# Designing a nanobody against a MoaF-like protein

The target is a bacterial MoaF-like domain-containing protein.

Target sequence: MTEKDRKLILDGKTIDYTYEGGWRFKVLFYNGLAAYQFLGDDGETVSNSNEDIPYNSRIIRDDLYHVVWHEKNIGDLVSLVIDTEKNRIHSAALLDYRGSKPILHFESGDIHDFSDE

Starting nanobody, numbered sequentially along the chain: QVQLQESGGGLVQPGGSLRLSCAASGRIFFIISMSWFRQAPGKEREFVATADWVTGDTFYADSVQGRFTVSRDNAKNTVYLQMNSLKPEDTAVYYCAILVGRSPTPPIEYWGQGTQVTVSS

The two are predicted to dock like this:
Amino acid sequence: MTEKDRKLILDGKTIDYTYEGGWRFKVLFYNGLAAYQFLGDDGETVSNSNEDIPYNSRIIRDDLYHVVWHEKNIGDLVSLVIDTEKNRIHSAALLDYRGSKPILHFESGDIHDFSDE
Amino acid sequence: QVQLQESGGGLVQPGGSLRLSCAASGRIFFIISMSWFRQAPGKEREFVATADWVTGDTFYADSVQGRFTVSRDNAKNTVYLQMNSLKPEDTAVYYCAILVGRSPTPPIEYWGQGTQVTVSS
């Protein structure tokens, strides 16, 4: 397994999850890039949010992934830990880091689906 | 960063009308909602009206239902508040708020500086 392969291990995967505060998202990984969508309660796409974001990832252990990406144009840094054994996702994100009031997002959620596509 | 700029406030007689505007600018990749709140002297800030950007629905506080109308211009990222049949009780600083989606994280709320509306005889 090459270093490139280790960094891009999520290519072809999608994850559908809801944070404990109730906001639901779908993330798609493809060609070393990420895209995400805001979803409604029923799992239907409400709006596309962003796409073509380069990502890095690693396997911490079987069923446990760490993924990071940087949305330079809006000043967001996102780190997700994806636990497919327990169906949990854990976010640590620094949002609007060039702004006067950056926001630390630190929240967990429930995975509804983690699959190929 | 997202910035909100309110305009349209002023002094008006009871029974009169005013139209407020609030334009959002900066790095906005999608808007979930834009809303109006108000705060009268000595009172807590209270909800007035919301334009939901996702559904197109509008929502109003009971105290303004039938007198105020919220509308939007998606191309300009702007929300409006048409205030008719104004009463002295509507006197307040009116604030615009925006709920913005970014990253796969809960939306972020930004607030404007407010615009004064005064209804007096």

Nothing here has been tested at the bench: all structures and effects on binding are computed predictions.

## Round 1: R102K

R102K, in the nanobody's CDR3, leaves predicted binding about the same. The arginine hydrogen-bonds to the backbone of target I74 and forms a salt bridge with D76. Lysine does both and adds a salt bridge to D96, so either positive side chain seems to suit this acidic patch. The starting design remains the template, the best so far and the base for the next substitution.

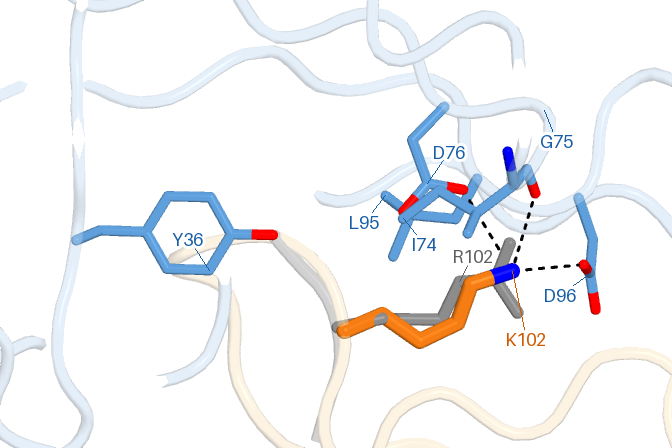
R102K near target I74, D76 and D96, with the old side chain in gray, the new one in orange and target residues in blue. Here and below, any dashes link polar atoms that lie close in one sampled model; the discussion ignores those that don't recur across predictions.

## Round 2: P104A

With P104A, also in CDR3, the nanobody is predicted to bind better. Proline sits against target F25, V27, Y36 and W69, its backbone hydrogen-bonded to Y17 and Y19. Alanine gives up V27 and Y17 but keeps the rest. Elsewhere, binder R27 gains a salt bridge to target D96, and binder S103 trades a hydrogen bond with D76 for one with W69. A smaller residue may let the loop settle more comfortably among the aromatic rings. P104A joins the template.

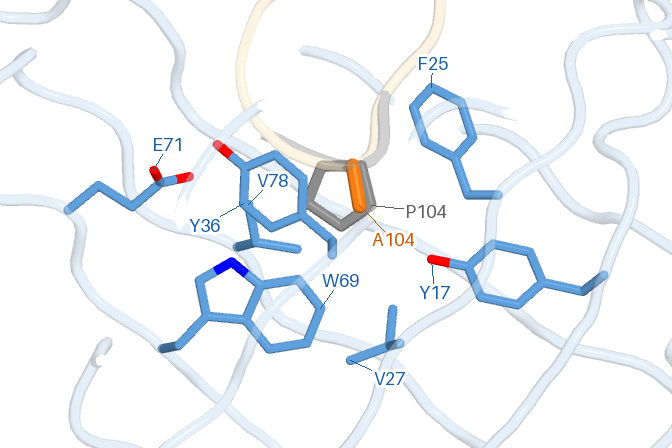
P104A among target Y17, F25, Y36 and W69.

## Round 3: P107L

P107L makes a far poorer predicted binder. The CDR3 proline rests against target W23, whereas the leucine variant cannot be placed reliably on the target. Leucine is hydrophobic too, so the loss may reflect proline's compact ring or its restraint on the backbone. Proline stays.

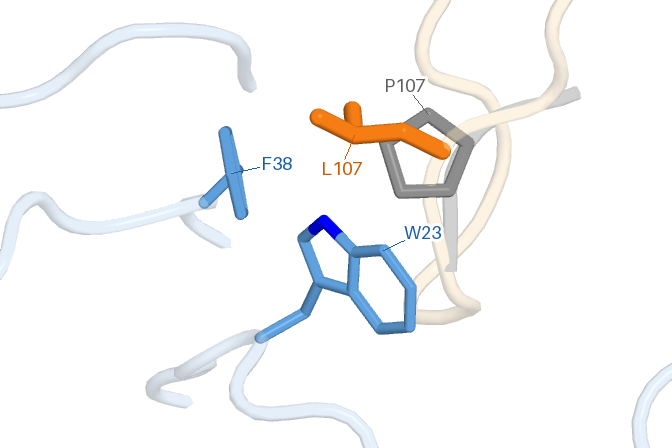
P107L beside target W23 and F38.

## Round 4: S103L

S103L ranks lower than the template. This CDR3 serine hydrogen-bonds to target W69 and E71, and through its backbone to Y36. Leucine replaces those bonds with nonpolar contacts to Y36, I53 and W69, while binder R27 loses its salt bridge and R102 its bond to the target backbone. Extra hydrophobic surface apparently cannot pay for the disrupted polar network, and serine is kept.

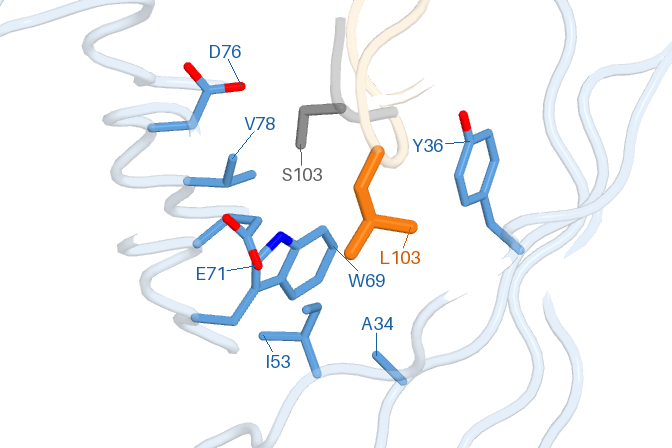
S103L near target Y36, I53, W69 and E71.

## Round 5: L99W

Predicted binding is essentially unchanged by L99W, near the start of CDR3. Leucine and tryptophan both lean on target W23, and the larger ring finds no new partner. The template keeps leucine.

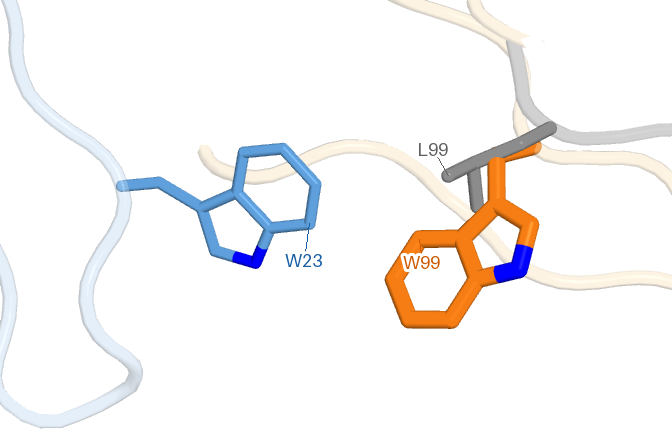
L99W next to target W23.

## Round 6: F29W

F29W, in CDR1, ranks level with the template. Phenylalanine touches target I74, and tryptophan does the same. Enlarging the ring seems to offer nothing here, so it is not carried forward.

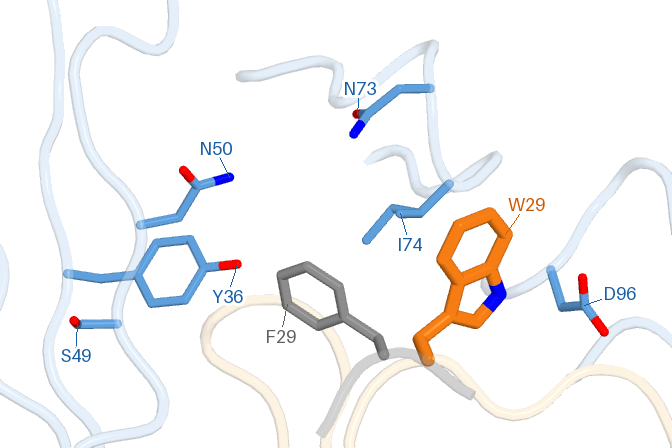
F29W near target Y36, S49 and I74.

## Round 7: P106L

The P106L variant is predicted to bind worse. This CDR3 proline nestles against target Y19, W23 and H105, of which leucine retains only H105. A few contacts appear elsewhere, but binder R27 loses its salt bridge to D96. Proline's ring probably fits these aromatic residues better than a branched chain does, and it stays.

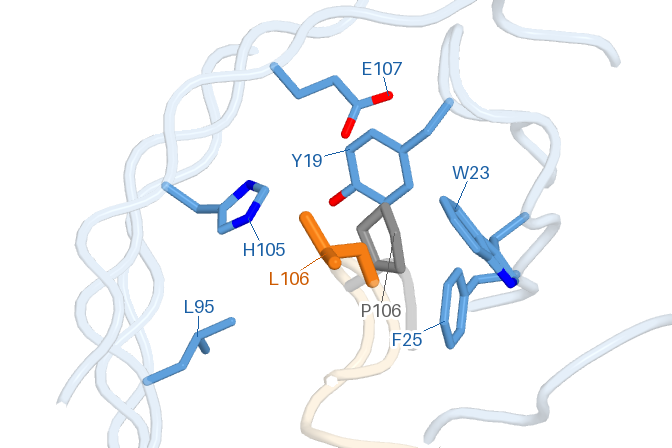
P106L among target Y19, W23 and H105.

## Round 8: P106Y/P107V

Together, P106Y/P107V rank far lower. Both prolines touch target W23 in the template, and without them no dependable binding geometry emerges. The damage cannot be assigned to either substitution, though it agrees with the earlier results of replacing each proline. Neither is kept.

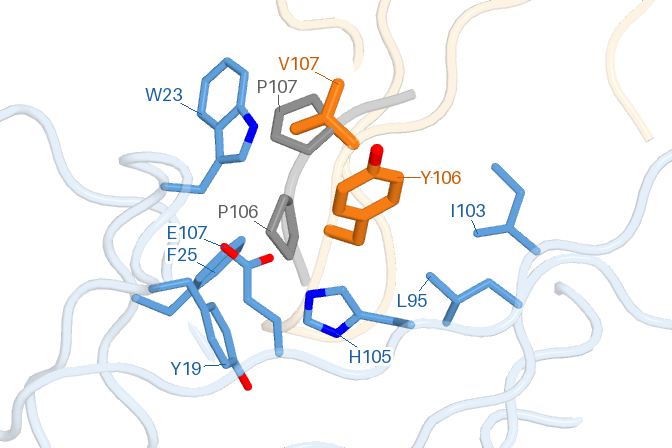
P106Y/P107V near target Y19, W23 and H105.

## Round 9: L99I

L99I is neither a better nor a poorer predicted binder. Isoleucine no longer holds the contact that leucine makes with target W23. Since both this change and tryptophan are neutral, that contact probably contributes little. The template is unchanged.

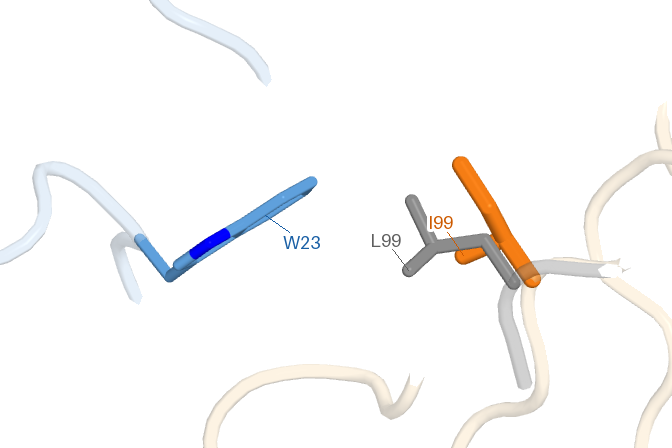
L99I near target W23.

## Round 10: A104Y

A104Y is predicted to bind far worse. Alanine tucks against target F25, Y36 and W69, while tyrosine leaves the complex without a trustworthy arrangement. The likeliest reading is that this aromatic pocket has no room for another large ring. Alanine remains.

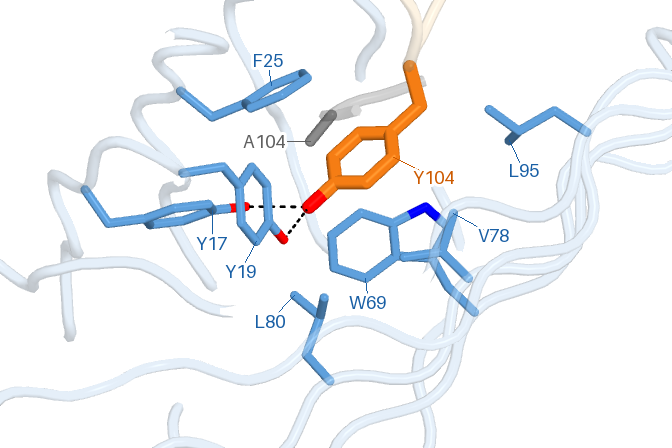
A104Y among target Y17, Y19, F25 and W69.

## Round 11: A104M

A104M also ranks far below the template and is dropped. Methionine is flexible and often comfortable among aromatic rings, yet it yields no reliable complex in place of alanine's fit against target F25, Y36 and W69. That suggests size matters more here than hydrophobicity.

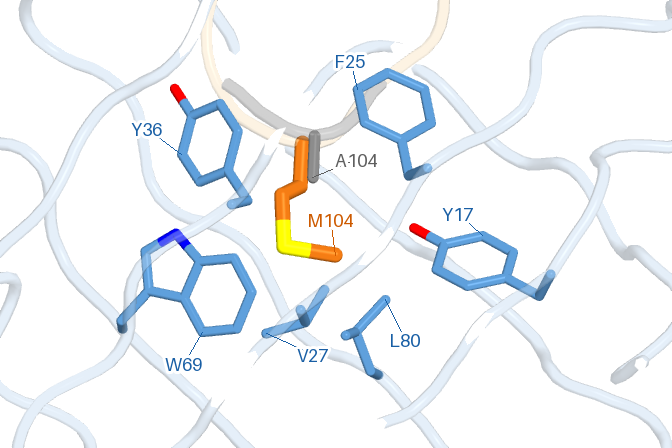
A104M among target F25, Y36 and W69.

## Round 12: S33A/T105Y

The pair S33A/T105Y gives a better predicted binder. Position 33, in CDR1, has no lasting contact with the target as either residue. In CDR3, T105 touches only target L95 and H105. Tyrosine extends across S91, A93 and E107 as well, and hydrogen-bonds to both the side chain and backbone of target H105.

A broad ring with a polar tip suits this mixed surface, making T105Y the likelier contributor, although neither substitution is tried alone. Both enter the template.

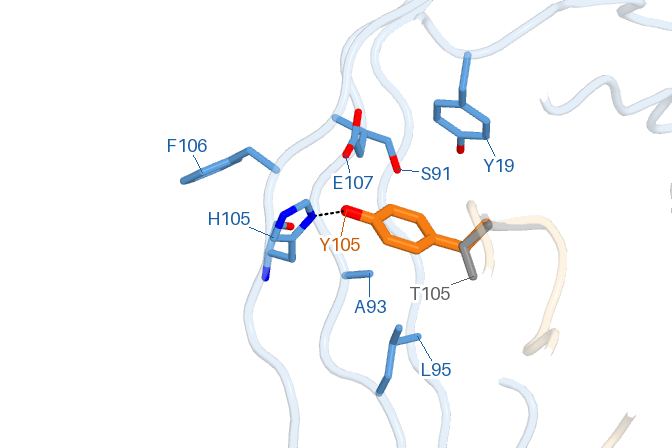
T105Y near target S91, A93, L95, H105 and E107.

## Round 13: F30Y/A104L

F30Y/A104L is predicted to bind worse. In CDR1, F30 lies against target S47 and N48, while tyrosine moves to S49 and hydrogen-bonds to its backbone. Leucine at 104 keeps the aromatic neighbors and reaches target L80, but loses the backbone bond to Y19. The nanobody's placement shifts too. Crowding at 104 is plausible, but the two effects cannot be separated, and both substitutions are discarded.

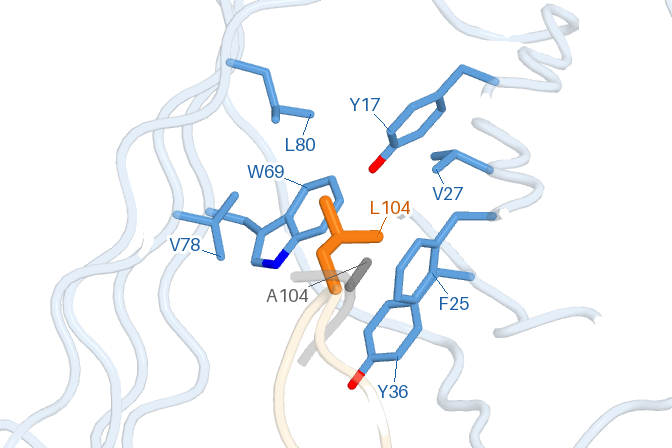
A104L among target F25, Y36, W69 and L80.

## Round 14: G101I

G101I, in CDR3, ranks higher. Glycine makes no sustained contact, whereas isoleucine reaches target F25 and F38, probably filling a vacant hydrophobic space. In CDR1, binder F30 picks up target F38 and I32 picks up W23. The improvement comes despite binder R27 losing its salt bridge to D96, and G101I is carried forward.

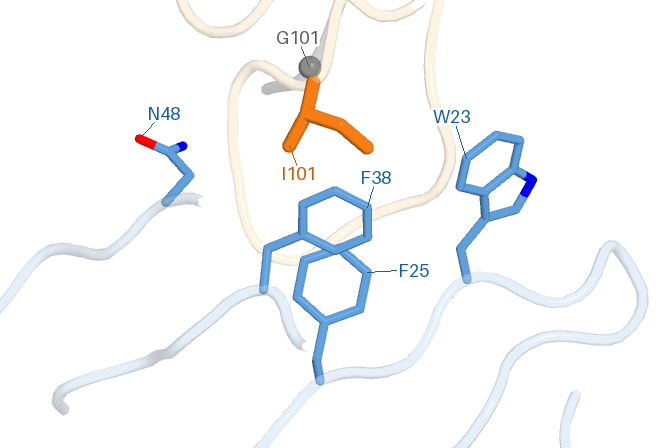
G101I beside target F25 and F38.

## Round 15: V100L

With V100L, the design is predicted to bind better. Neither side chain at this CDR3 position makes steady contact with the target, so direct contacts do not explain the gain. The changes lie elsewhere: binder R27 hydrogen-bonds to target Y36, and binder F29 leaves I74, gaining Y36 and a backbone bond to N48. Binder S103 loses its bond to E71. Leucine may act indirectly by altering how the loops sit. It becomes part of the template.

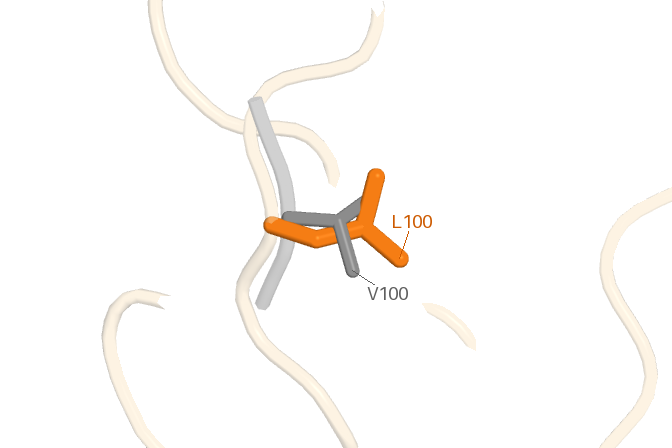
V100L, with no target residue close enough to be drawn.

## Round 16: F30Y/A104I

F30Y/A104I is a much poorer predicted binder. Tyrosine at 30 keeps target F38 but swaps S47 for V46, and binder F29 loses its backbone bond to N48. The template's A104 now touches just target F25 and Y36, and isoleucine adds W69 and a backbone bond to Y19. Those additions do not guarantee a good fit: bulk at 104, the new hydroxyl at 30, or both could be responsible. Neither is retained.

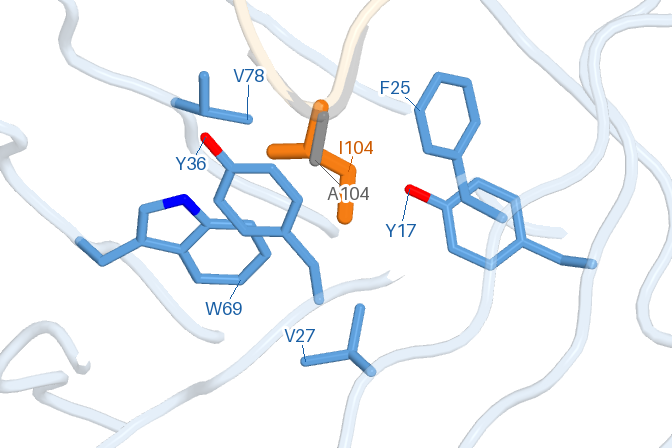
A104I among target F25, Y36 and W69.

## Round 17: F29H/A104V

F29H/A104V ranks far lower. Binder F29 now spreads over target Y36, F38, N48 and S49. The more polar histidine keeps only Y36 and adds a hydrogen bond to S47. Valine at 104 gains W69 and the Y19 backbone bond, while binder R27 and S103 lose their bonds to target Y36 and D76, respectively. Reduced packing at 29 and crowding at 104 are both possible causes. The template stands.

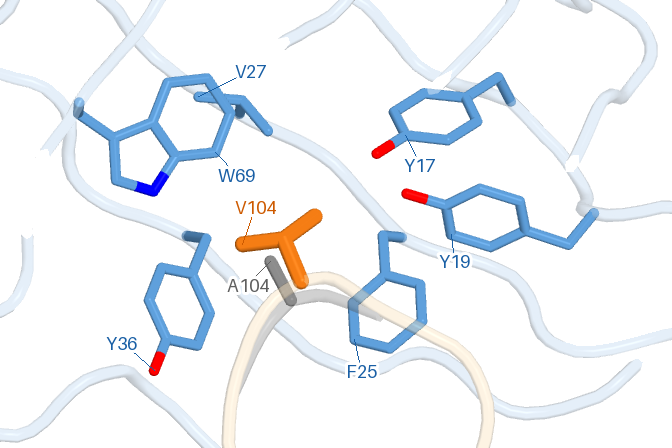
A104V among target Y19, F25, Y36 and W69.

## Round 18: P107M

P107M is predicted to bind far worse and is set aside. Methionine still touches target W23, as proline does, but binder R27 loses its hydrogen bond to Y36 and binder Y105 its bond to the backbone of target H105. Touching W23 is apparently not enough. As with leucine earlier, the missing ingredient may be the shape proline gives the loop.

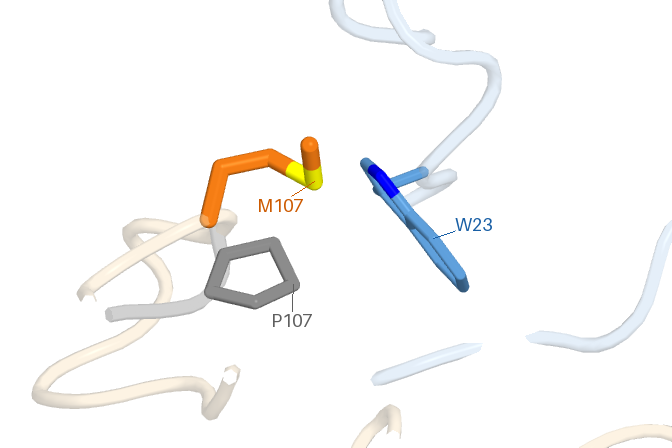
P107M next to target W23.

## The final design

The best design is the template from round 15, carrying S33A/V100L/G101I/P104A/T105Y. It is predicted to bind far better than the starting nanobody, and its interface is modelled with confidence.

Final sequence: QVQLQESGGGLVQPGGSLRLSCAASGRIFFIIAMSWFRQAPGKEREFVATADWVTGDTFYADSVQGRFTVSRDNAKNTVYLQMNSLKPEDTAVYYCAILLIRSAYPPIEYWGQGTQVTVSS

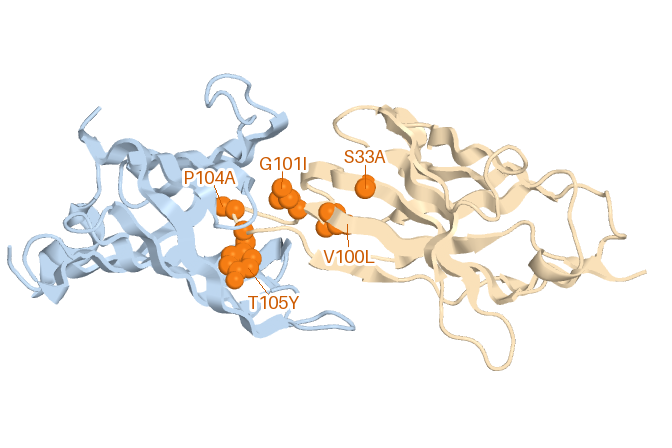
The whole final complex, with the target in pale blue, the binder in pale orange and side chains that differ from the start as orange spheres.

## What this target wants from a binder

The predictions favor a CDR3 that fits closely against the target's aromatic strand residues. Binder position 101 benefits from a hydrophobic side chain, isoleucine, against target F25 and F38. Position 104 does best with little alanine beside F25 and Y36. At 105, the favored design lays a tyrosine across target Y19, V78, A93 and L95, hydrogen-bonded to H105. Prolines at 106 and 107 meet target W23 and probably hold the loop in shape.

The polar side of the interface suits a positive residue at binder 102, near target D76 and D96, and a small hydrogen-bonding serine at 103. CDR1 adds phenylalanines at 29 and 30 around target F38, while leucine at 100 seems to help indirectly. Binder position 99 tolerates the hydrophobic replacements tried.

The predictions argue against replacing either proline, putting leucine at 103, or enlarging 104, although the smaller increases there were only tried alongside CDR1 changes. More polar rings at 29 and 30 appear only in poorer paired variants, so their own effect is unresolved. Added bulk is favored where there seems to be room for it, at 101 and probably 105.